A lysine just after a glycine-rich loop is the most distinctive residue at this site on an AAA domain-containing protein from Clostridia. The binder is a 70-residue minibinder. Every structure here is computed, and each gain, loss or lack of change is an estimate rather than a measurement.

Target: MKIFTAEDRGEIIMIIAAFAGVGKTYFCDHLEDAKDFVCMPYKYFLPETDSDNVEHEKAKADFSLQMNPEYPSNYINAILENMELYKYLVIPSDSSVLAGLEDMHIPYILCFPERTAKEEYRRRYLQRGNNEEFIDIFIGGWDNFMKSLQYDEYGAKIILAEDKYLLDVKDRIDKIILSGELPIQG

Starting binder: MSFIELFQEKLKEEEGSELNPKEIRFIDFEFEDYLEKNGITNPEDEELILKIVAILFDKFIDYNRFMSDF

A model of the two together, with the target as the first chain:
């Protein structure tokens, strides 16, 4: 399948798997045809409410939530349903989700920072209110996270300079969709 | 048994799941990093490997809970 063809009549569907801190929310807030598709209601059993704002605040504040054993299959099914509704479907770069998409031959753009951006991302995590445990995990594992993402041979990769956000590369995202320049493995 | 095989056994026993290829790559990098930082050059002692598995398994579970939250 090629959902990234020049013949697509302006309704190109794009899955963008993006690493923490690249600016998923800002990207989607500035584009009417983009969805910031959080995985929290699929990964965890959430207590009372399921609003997107509540899910984001729960992720920041309470890491004791019980994991749903149907994850990631339940989330991947929801991705498939949402692909038809949005031009840009932005998802987290969760390895179990990406592995499932690859197994189903569903293409994605994979967006993550340069390995040298660690301290800038520590700053971003602090500024957005992530707690010490979150920061210790993501910054402590930074080098190996970036190495692992670099070795992804299936996703069409966009590597962000440390001073860039996802919205800054929208034109590059659009060119990939229209031209099919990046490899689609398969 | 190799490090990754022992890691996969622990994951299967404790979580009932298996590593996908992307996770194997990440865990291999974590193992290599641990060996380098601790000056270990040829870990053949299974007791040592199991200690490393225990440490990296707990870390992996924490990563897994946080990786998809944003």
């Amino acid at each position: 399948m090629k959902i990234f063809t020049a013949e697509d009549r302006g309704e190109i569907i794009m899955i963008i798997a993006a690493f923490a801190g690249v600016g998923k929310t800002y990207f989607c807030d500035h584009l009417e045809d983009a969805k910031d598709f959080v995985c929290m209601p699929y990964k965890y059993f959430l207590p009372e409410t399921d609003s997107d704002n509540v899910e984001h605040e729960k992720a920041k504040a309470d890491f004791s939530l019980q994991m749903n054993p149907e994850y990631p299959s339940n989330y991947i099914n929801a991705i498939l349903e949402n692909m038809e509704l949005y031009k840009y479907l932005v998802i987290p770069s969760d390895s179990s989700v990406l592995a499932g998409l690859e197994d189903m031959h569903i293409p994605y753009i994979l967006c993550f920072p340069e390995r040298t951006a660690k301290e800038e991302y520590r700053r971003r995590y602090l500024q957005r209110g992530n707690n010490e445990e979150f920061i210790d995990i993501f910054i402590g594992g930074w080098d190996n996270f970036m190495k692992s993402l670099q070795y992804d041979e299936y996703g069409a990769k966009i590597i962000l300079a440390e001073d860039k956000y996802l919205l800054d590369v929208k034109d590059r995202i659009d060119k990939i969709i229209l031209s099919g320049e990046l490899p689609i493995q398969g | 048994m190799s490090f990754i095989e022992l890691f996969q056994e622990k994951l299967k026993e404790e979580e009932g799941s298996e590593l996908n290829p992307k996770e194997i790559r990440f865990i291999d990098f974590e193992f290599e990093d641990y060996l380098e930082k601790n000056g270990i050059t040829n870990p053949e002692d299974e007791e040592l490997i199991l200690k490393i598995v225990a440490i990296l398994f707990d870390k992996f579970i924490d990563y897994n809970r946080f990786m998809s939250d944003f």

That lysine, target Lys24, hydrogen-bonds to the backbone of the binder's last residue. The binder's second and third helices make most of the other contacts. All substitutions are in the binder, and each round is compared with the reference, the best design so far.

## Round 1: A loop and the third helix

The first variant is Asn20→Ser + Asp62→Leu + Met67→Ile. Asn20 rests on target Ala99, Asp62 on target Ile137 near the like-charged Glu133, and Met67 on target Phe138. The combination is predicted to be harmful. Leu62 packs against target Phe63 and Ile137, but Ser20 and Ile67 only graze the surface, and binder Lys22 loses its hydrogen bond to target Tyr108. These losses may outweigh the new packing.

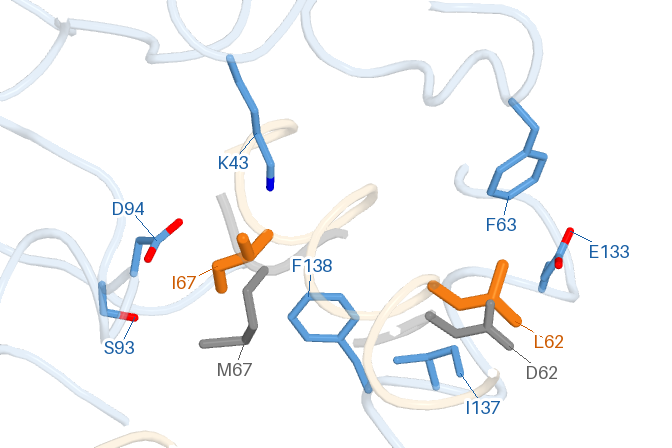
Met67→Ile and Asp62→Leu near target Phe63, Ile137 and Phe138, with old side chains gray, new ones orange and target residues blue. Here and below, any dashes link polar atoms that lie close in one sampled model; some don't hold up in repeat predictions, and the text doesn't count them.

## Round 2: Two aromatic positions and two polar ones

In Phe29→Ser + Asp62→Glu + Tyr63→Arg + Asn64→Gln, the outgoing Phe29 covers target Asn144, Lys147, Ser148 and Tyr151. Asp62 and Tyr63 share target Ile137, Tyr63 also meets target Phe145, and the Asn64 backbone bonds to target Lys43. The predicted effect is very harmful. No reliable bound arrangement emerges. Burying arginine against a hydrophobic patch is one plausible cost.

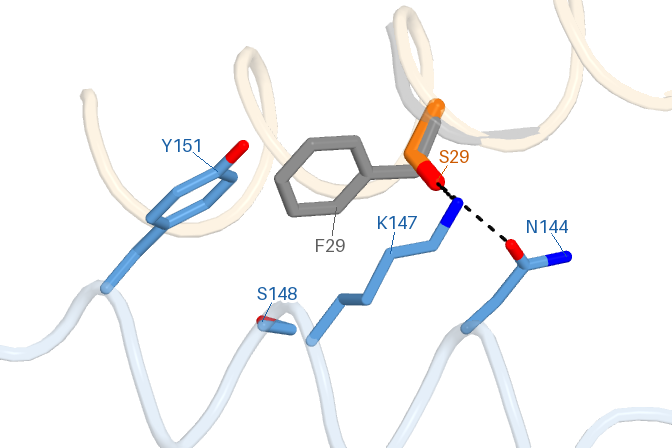
Phe29→Ser beside target Asn144, Lys147, Ser148 and Tyr151.

## Round 3: Four charged residues

Next comes Glu23→Phe + Arg25→Asn + Lys59→Gly + Arg65→Leu. Glu23 brushes target Ser95, Arg25 lies on target Tyr151, and Lys59 has no lasting partner. Arg65 hydrogen-bonds to target Tyr44 through its own backbone and also to the backbone of target Phe63. This set is predicted to be strongly harmful, leaving the binder's position uncertain. Leucine lacks arginine's hydrogen-bond donors, and glycine may loosen the helix.

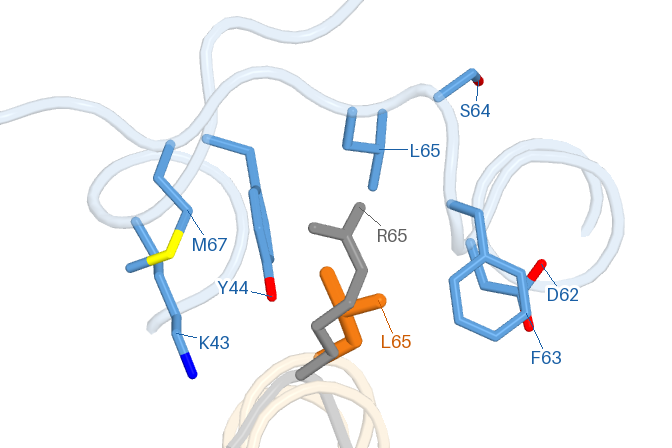
Arg65→Leu near target Tyr44, Asp62 and Phe63.

## Round 4: Positions 30, 65 and 70

Glu30→Pro + Arg65→Met + Phe70→Met alters Arg65 again, along with Glu30, which bonds to target Asn144, and Phe70, which packs on target Ala20, Arg128, Phe134 and Phe138. Together they are predicted to be very harmful. The model cannot settle on a complex. Proline probably distorts the second helix, and methionine cannot supply the side-chain hydrogen bonding of Arg65.

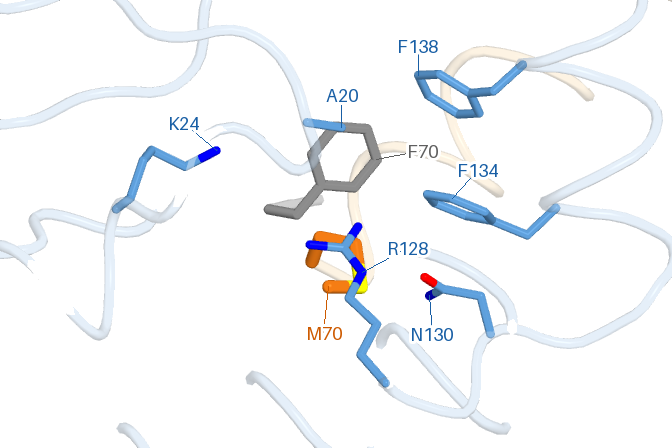
Phe70→Met, overlaid on the reference pose, near target Lys24, Arg128 and Phe134.

## Round 5: Position 29 and the C-terminus

Phe29→Asn + Ser68→Ala + Phe70→Asn replaces the rings lying by target Tyr151 and Phe134, plus a serine resting on target Lys43. The variant is predicted to be helpful and becomes the reference.

Asn29 hydrogen-bonds to target Asn144. Ala68 packs against target Cys39 and Met40 and pairs with them backbone to backbone. Asn70 keeps the backbone bond to target Lys24, still touches Phe134 and adds a hydrogen bond to Arg128. The new polar contacts apparently repay the lost aromatic surface, though no single substitution can be credited.

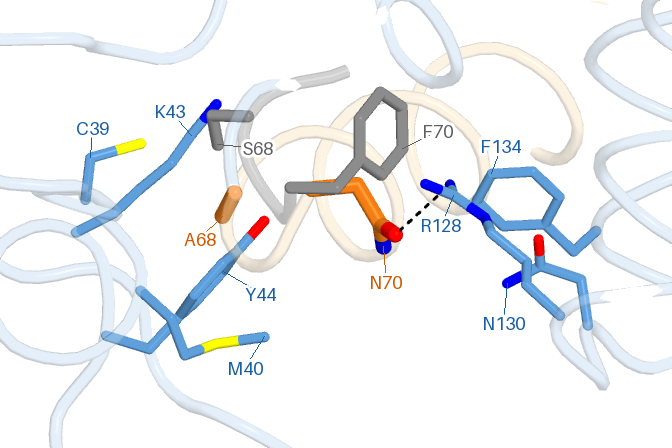
Phe70→Asn and Ser68→Ala among target Cys39, Met40, Arg128 and Phe134.

## Round 6: The start of the second helix

Lys22→Leu + Glu23→Lys changes two neighbors. Lys22 packs on target Leu98 and Ala99 and forms salt bridges with Glu102 and Asp152, while Glu23 now bonds to target Ser95. The prediction is that the pair is severely harmful. No trustworthy complex results, plausibly because leucine leaves two target carboxylates without their positive partner.

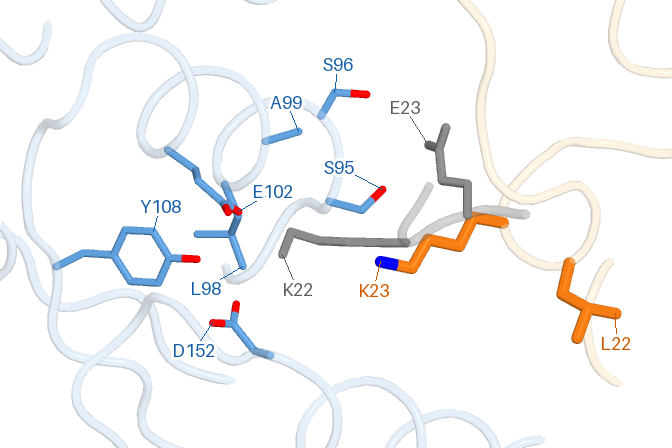
Lys22→Leu and Glu23→Lys, overlaid on the reference pose, near target Ser95, Glu102 and Asp152.

## Round 7: One face of the second helix

Before Glu23→Arg + Phe26→Leu + Asn29→Gln, Glu23 bonds to target Ser95, Phe26 packs on target Asn144 and Phe145, and Asn29 bonds to that same asparagine. These substitutions are predicted to be very harmful. The docking becomes doubtful. Leucine may fill the ring's space poorly, and position 23 again has its charge reversed.

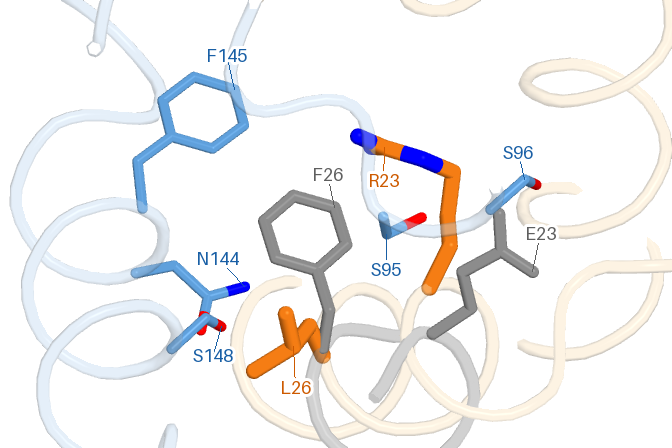
Phe26→Leu and Glu23→Arg, overlaid on the reference pose, near target Ser95, Asn144 and Phe145.

## Round 8: Two asparagines

Asn29→His + Asn70→Val exchanges the amides that bond to target Asn144 and Arg128, respectively. A strongly harmful effect is predicted, with no dependable placement of the binder. Valine's side chain cannot accept a hydrogen bond from arginine, although histidine may share the blame.

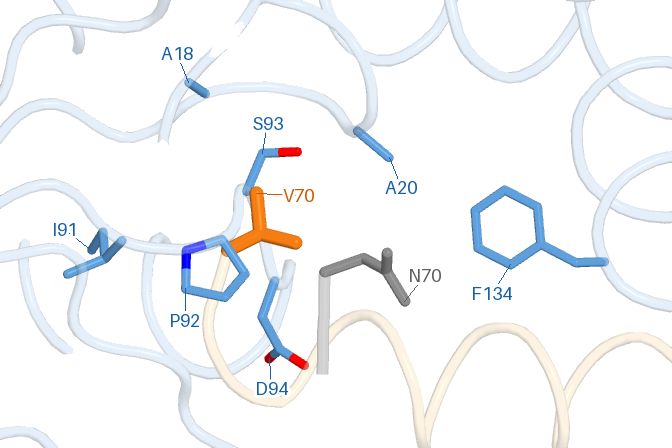
Asn70→Val, overlaid on the reference pose, near target Ala20, Pro92 and Phe134.

## Round 9: Two aspartates

In Asp33→Glu + Asp62→Leu, Asp33 has no regular target contact and Asp62 touches Ile137 of the target. The pair is predicted to be helpful, and both substitutions are carried forward. Glu33 also lacks a partner, whereas Leu62 packs on target Phe63, Glu133 and Ile137. Binder Arg65 gains contacts with target Tyr44 and Leu65. Leucine is the likelier contributor, since it adds hydrophobic surface and removes a negative charge near a glutamate. Its companions may therefore have caused the loss in round 1.

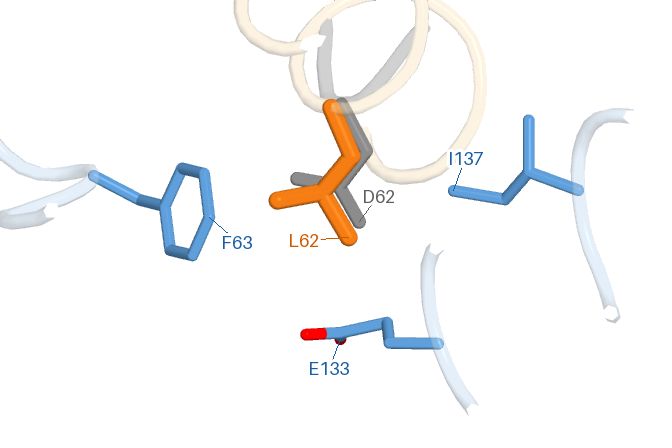
Asp62→Leu beside target Phe63, Glu133 and Ile137.

## Round 10: Positions 20, 23 and 68

Asn20→Gln + Glu23→Thr + Ala68→Glu replaces two hydrogen-bond partners of target Ser95 and the alanine lying against target Cys39 and Met40. The trio is predicted to be very harmful. The model finds no convincing fit. Glutamate may be too large where the backbones meet, and the bonds to Ser95 may depend on side-chain geometry.

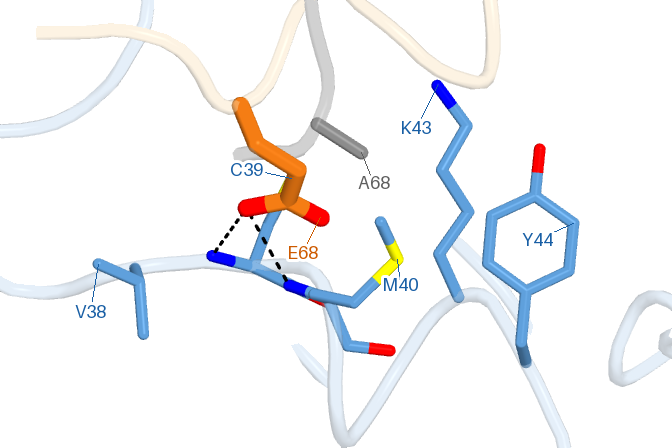
Ala68→Glu beside target Cys39, Met40 and Lys43.

## Round 11: Across the interface

The variant is Ser17→Val + Glu23→Asp + Asn29→Met + Asn64→Ser. Ser17 touches target Met67, and the other three hydrogen-bond to target Ser95, Asn144 and Lys43, respectively. The set is predicted to be helpful, making it the new reference.

Val17 stays on target Met67, now joined by binder Glu15. Asp23 preserves both the negative charge and the Ser95 bond. Met29 packs on target Lys147 and Ser148, while binder Glu33 picks up a bond to Asn144. Ser64 bonds to both Lys43 and Tyr44 of the target. The benefit may be spread over these small gains.

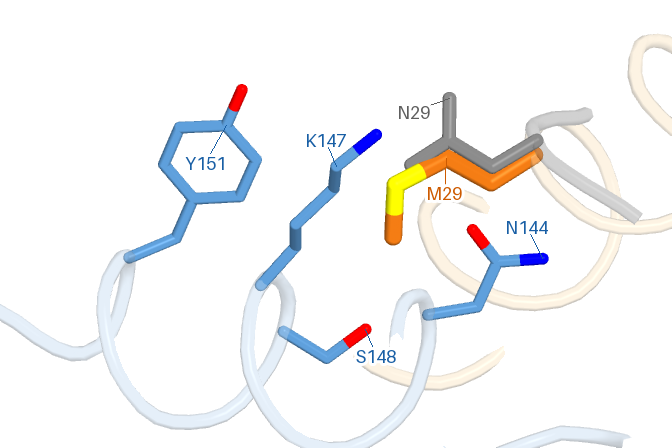
Asn29→Met near target Asn144, Lys147 and Ser148.

## Round 12: Three aromatic rings

Val17→Phe + Lys22→Tyr + Glu30→Trp changes the contact with target Met67, the salt bridges to target Glu102 and Asp152, and a bond to target Asn144. It is predicted to be severely harmful. Phe17 keeps its contact, but Tyr22 offers only a hydrogen bond to Glu102 in place of the salt bridges, and Trp30 merely skims target Phe145. Added bulk seems a poor substitute for matched polar groups.

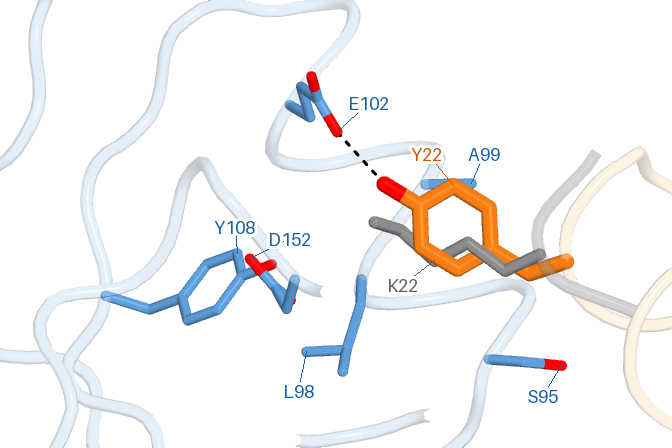
Lys22→Tyr near target Leu98, Glu102 and Asp152.

## Round 13: Positions 29 and 69

In Met29→Asn + Asp69→Asn, the methionine lies on target Lys147 and Ser148, and the aspartate on target Met40. The change is predicted to be harmless but no better, so the reference stands. Asn69 keeps its contact, and Asn29 regains the bond to target Asn144 as binder Glu33 loses it. Packing and hydrogen bonding appear to be comparable options at position 29.

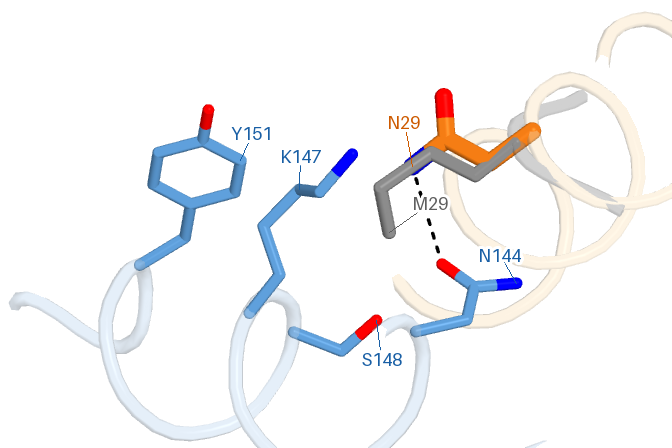
Met29→Asn beside target Asn144, Lys147 and Ser148.

## Round 14: The periphery

Asn38→His + Ile61→Leu involves an asparagine with no persistent target contact and an isoleucine just within reach of target Tyr44, Phe63 and Met67. The pair is predicted to be harmless, and the reference is unchanged. His38 stays clear of the target and Leu61 remains marginal, which probably explains the tolerance.

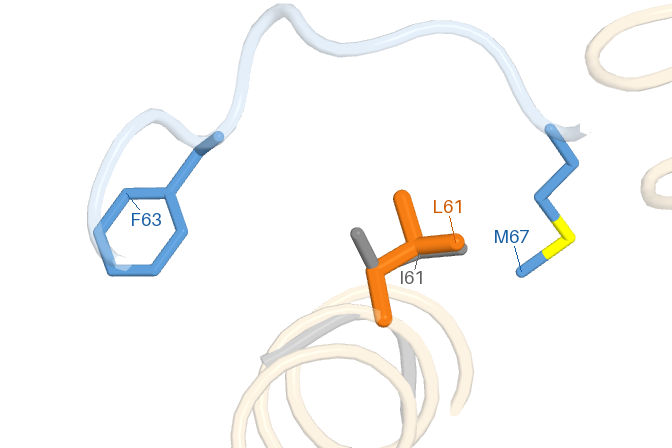
Ile61→Leu near target Phe63 and Met67.

## Round 15: Positions 14 and 68

For Glu14→Leu + Ala68→Gly, Glu14 has no stable target partner, while Ala68 packs on target Cys39, Met40 and Lys43. The predicted result is harmful. Leu14 finds no partner either, and Gly68 loses the backbone pairing and most of the packing. Alanine's methyl group probably both fills space and steadies the helix.

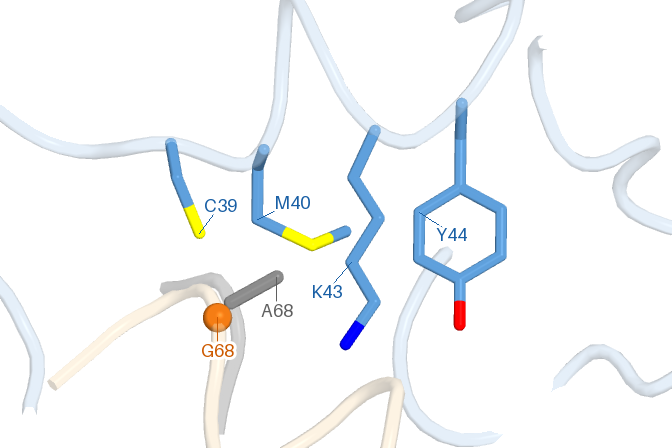
Ala68→Gly beside target Cys39, Met40 and Lys43.

## Round 16: Either side of Ala68

Met67→Ile + Asp69→Asn replaces a methionine touching target Phe19, Asp94 and Phe138, and an aspartate on target Met40. This is predicted to be harmless, with no gain over the reference. Ile67 retains only Phe138, and Asn69 keeps Met40. The contacts do not explain why reduced packing costs so little. The result casts suspicion on Asn20→Ser in round 1, although the surrounding sequence differed.

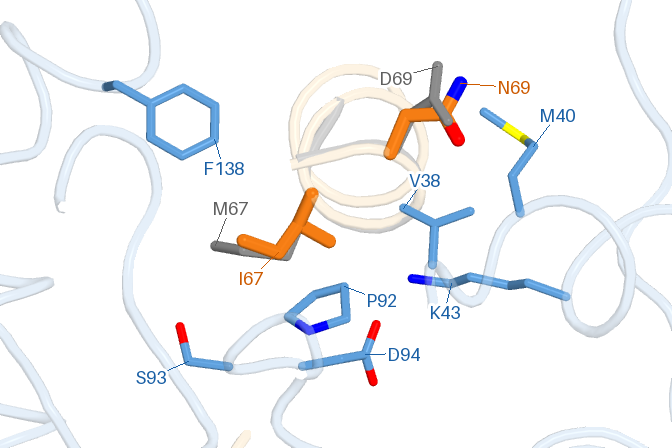
Met67→Ile and Asp69→Asn near target Met40, Asp94 and Phe138.

## What the target favors

The best design comes from round 11 and combines the substitutions of rounds 5, 9 and 11. It is predicted to be far better than the start, with a confidently modelled interface.

Final binder: MSFIELFQEKLKEEEGVELNPKDIRFIDMEFEEYLEKNGITNPEDEELILKIVAILFDKFILYSRFMADN

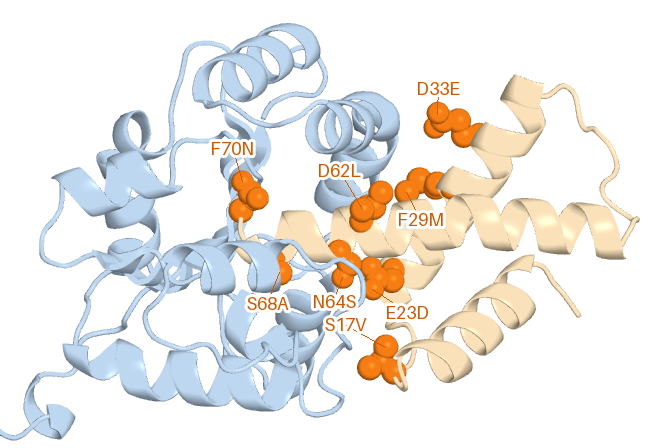
The final complex, with the target pale blue, the binder pale orange and side chains that differ from the start as orange spheres.

The predictions favor hydrophobic binder residues Phe26, Leu62, Tyr63 and Phe66 against the target surface formed by Phe63, Phe134, Ile137, Phe138 and Phe145, although Phe66 is never varied. Around this patch, they favor matched polar groups on the binder: Lys22 for Glu102 and Asp152, Asn20 and an acidic residue 23 for Ser95, Glu30 for Asn144, Ser64 and Arg65 for the region around Tyr44, and Asn70 for Arg128, with its backbone on Lys24. Alanine suits binder position 68, where the backbones pair. Binder position 29 accepts methionine or asparagine, and positions 38, 61, 67 and 69 tolerate the modest changes tried.

The predictions argue against removing the binder's positive charge at 22 or 65, reversing the charge at 23, putting proline or tryptophan at 30, or using glycine or glutamate at 68. Since every round combines substitutions, each of these preferences remains an inference.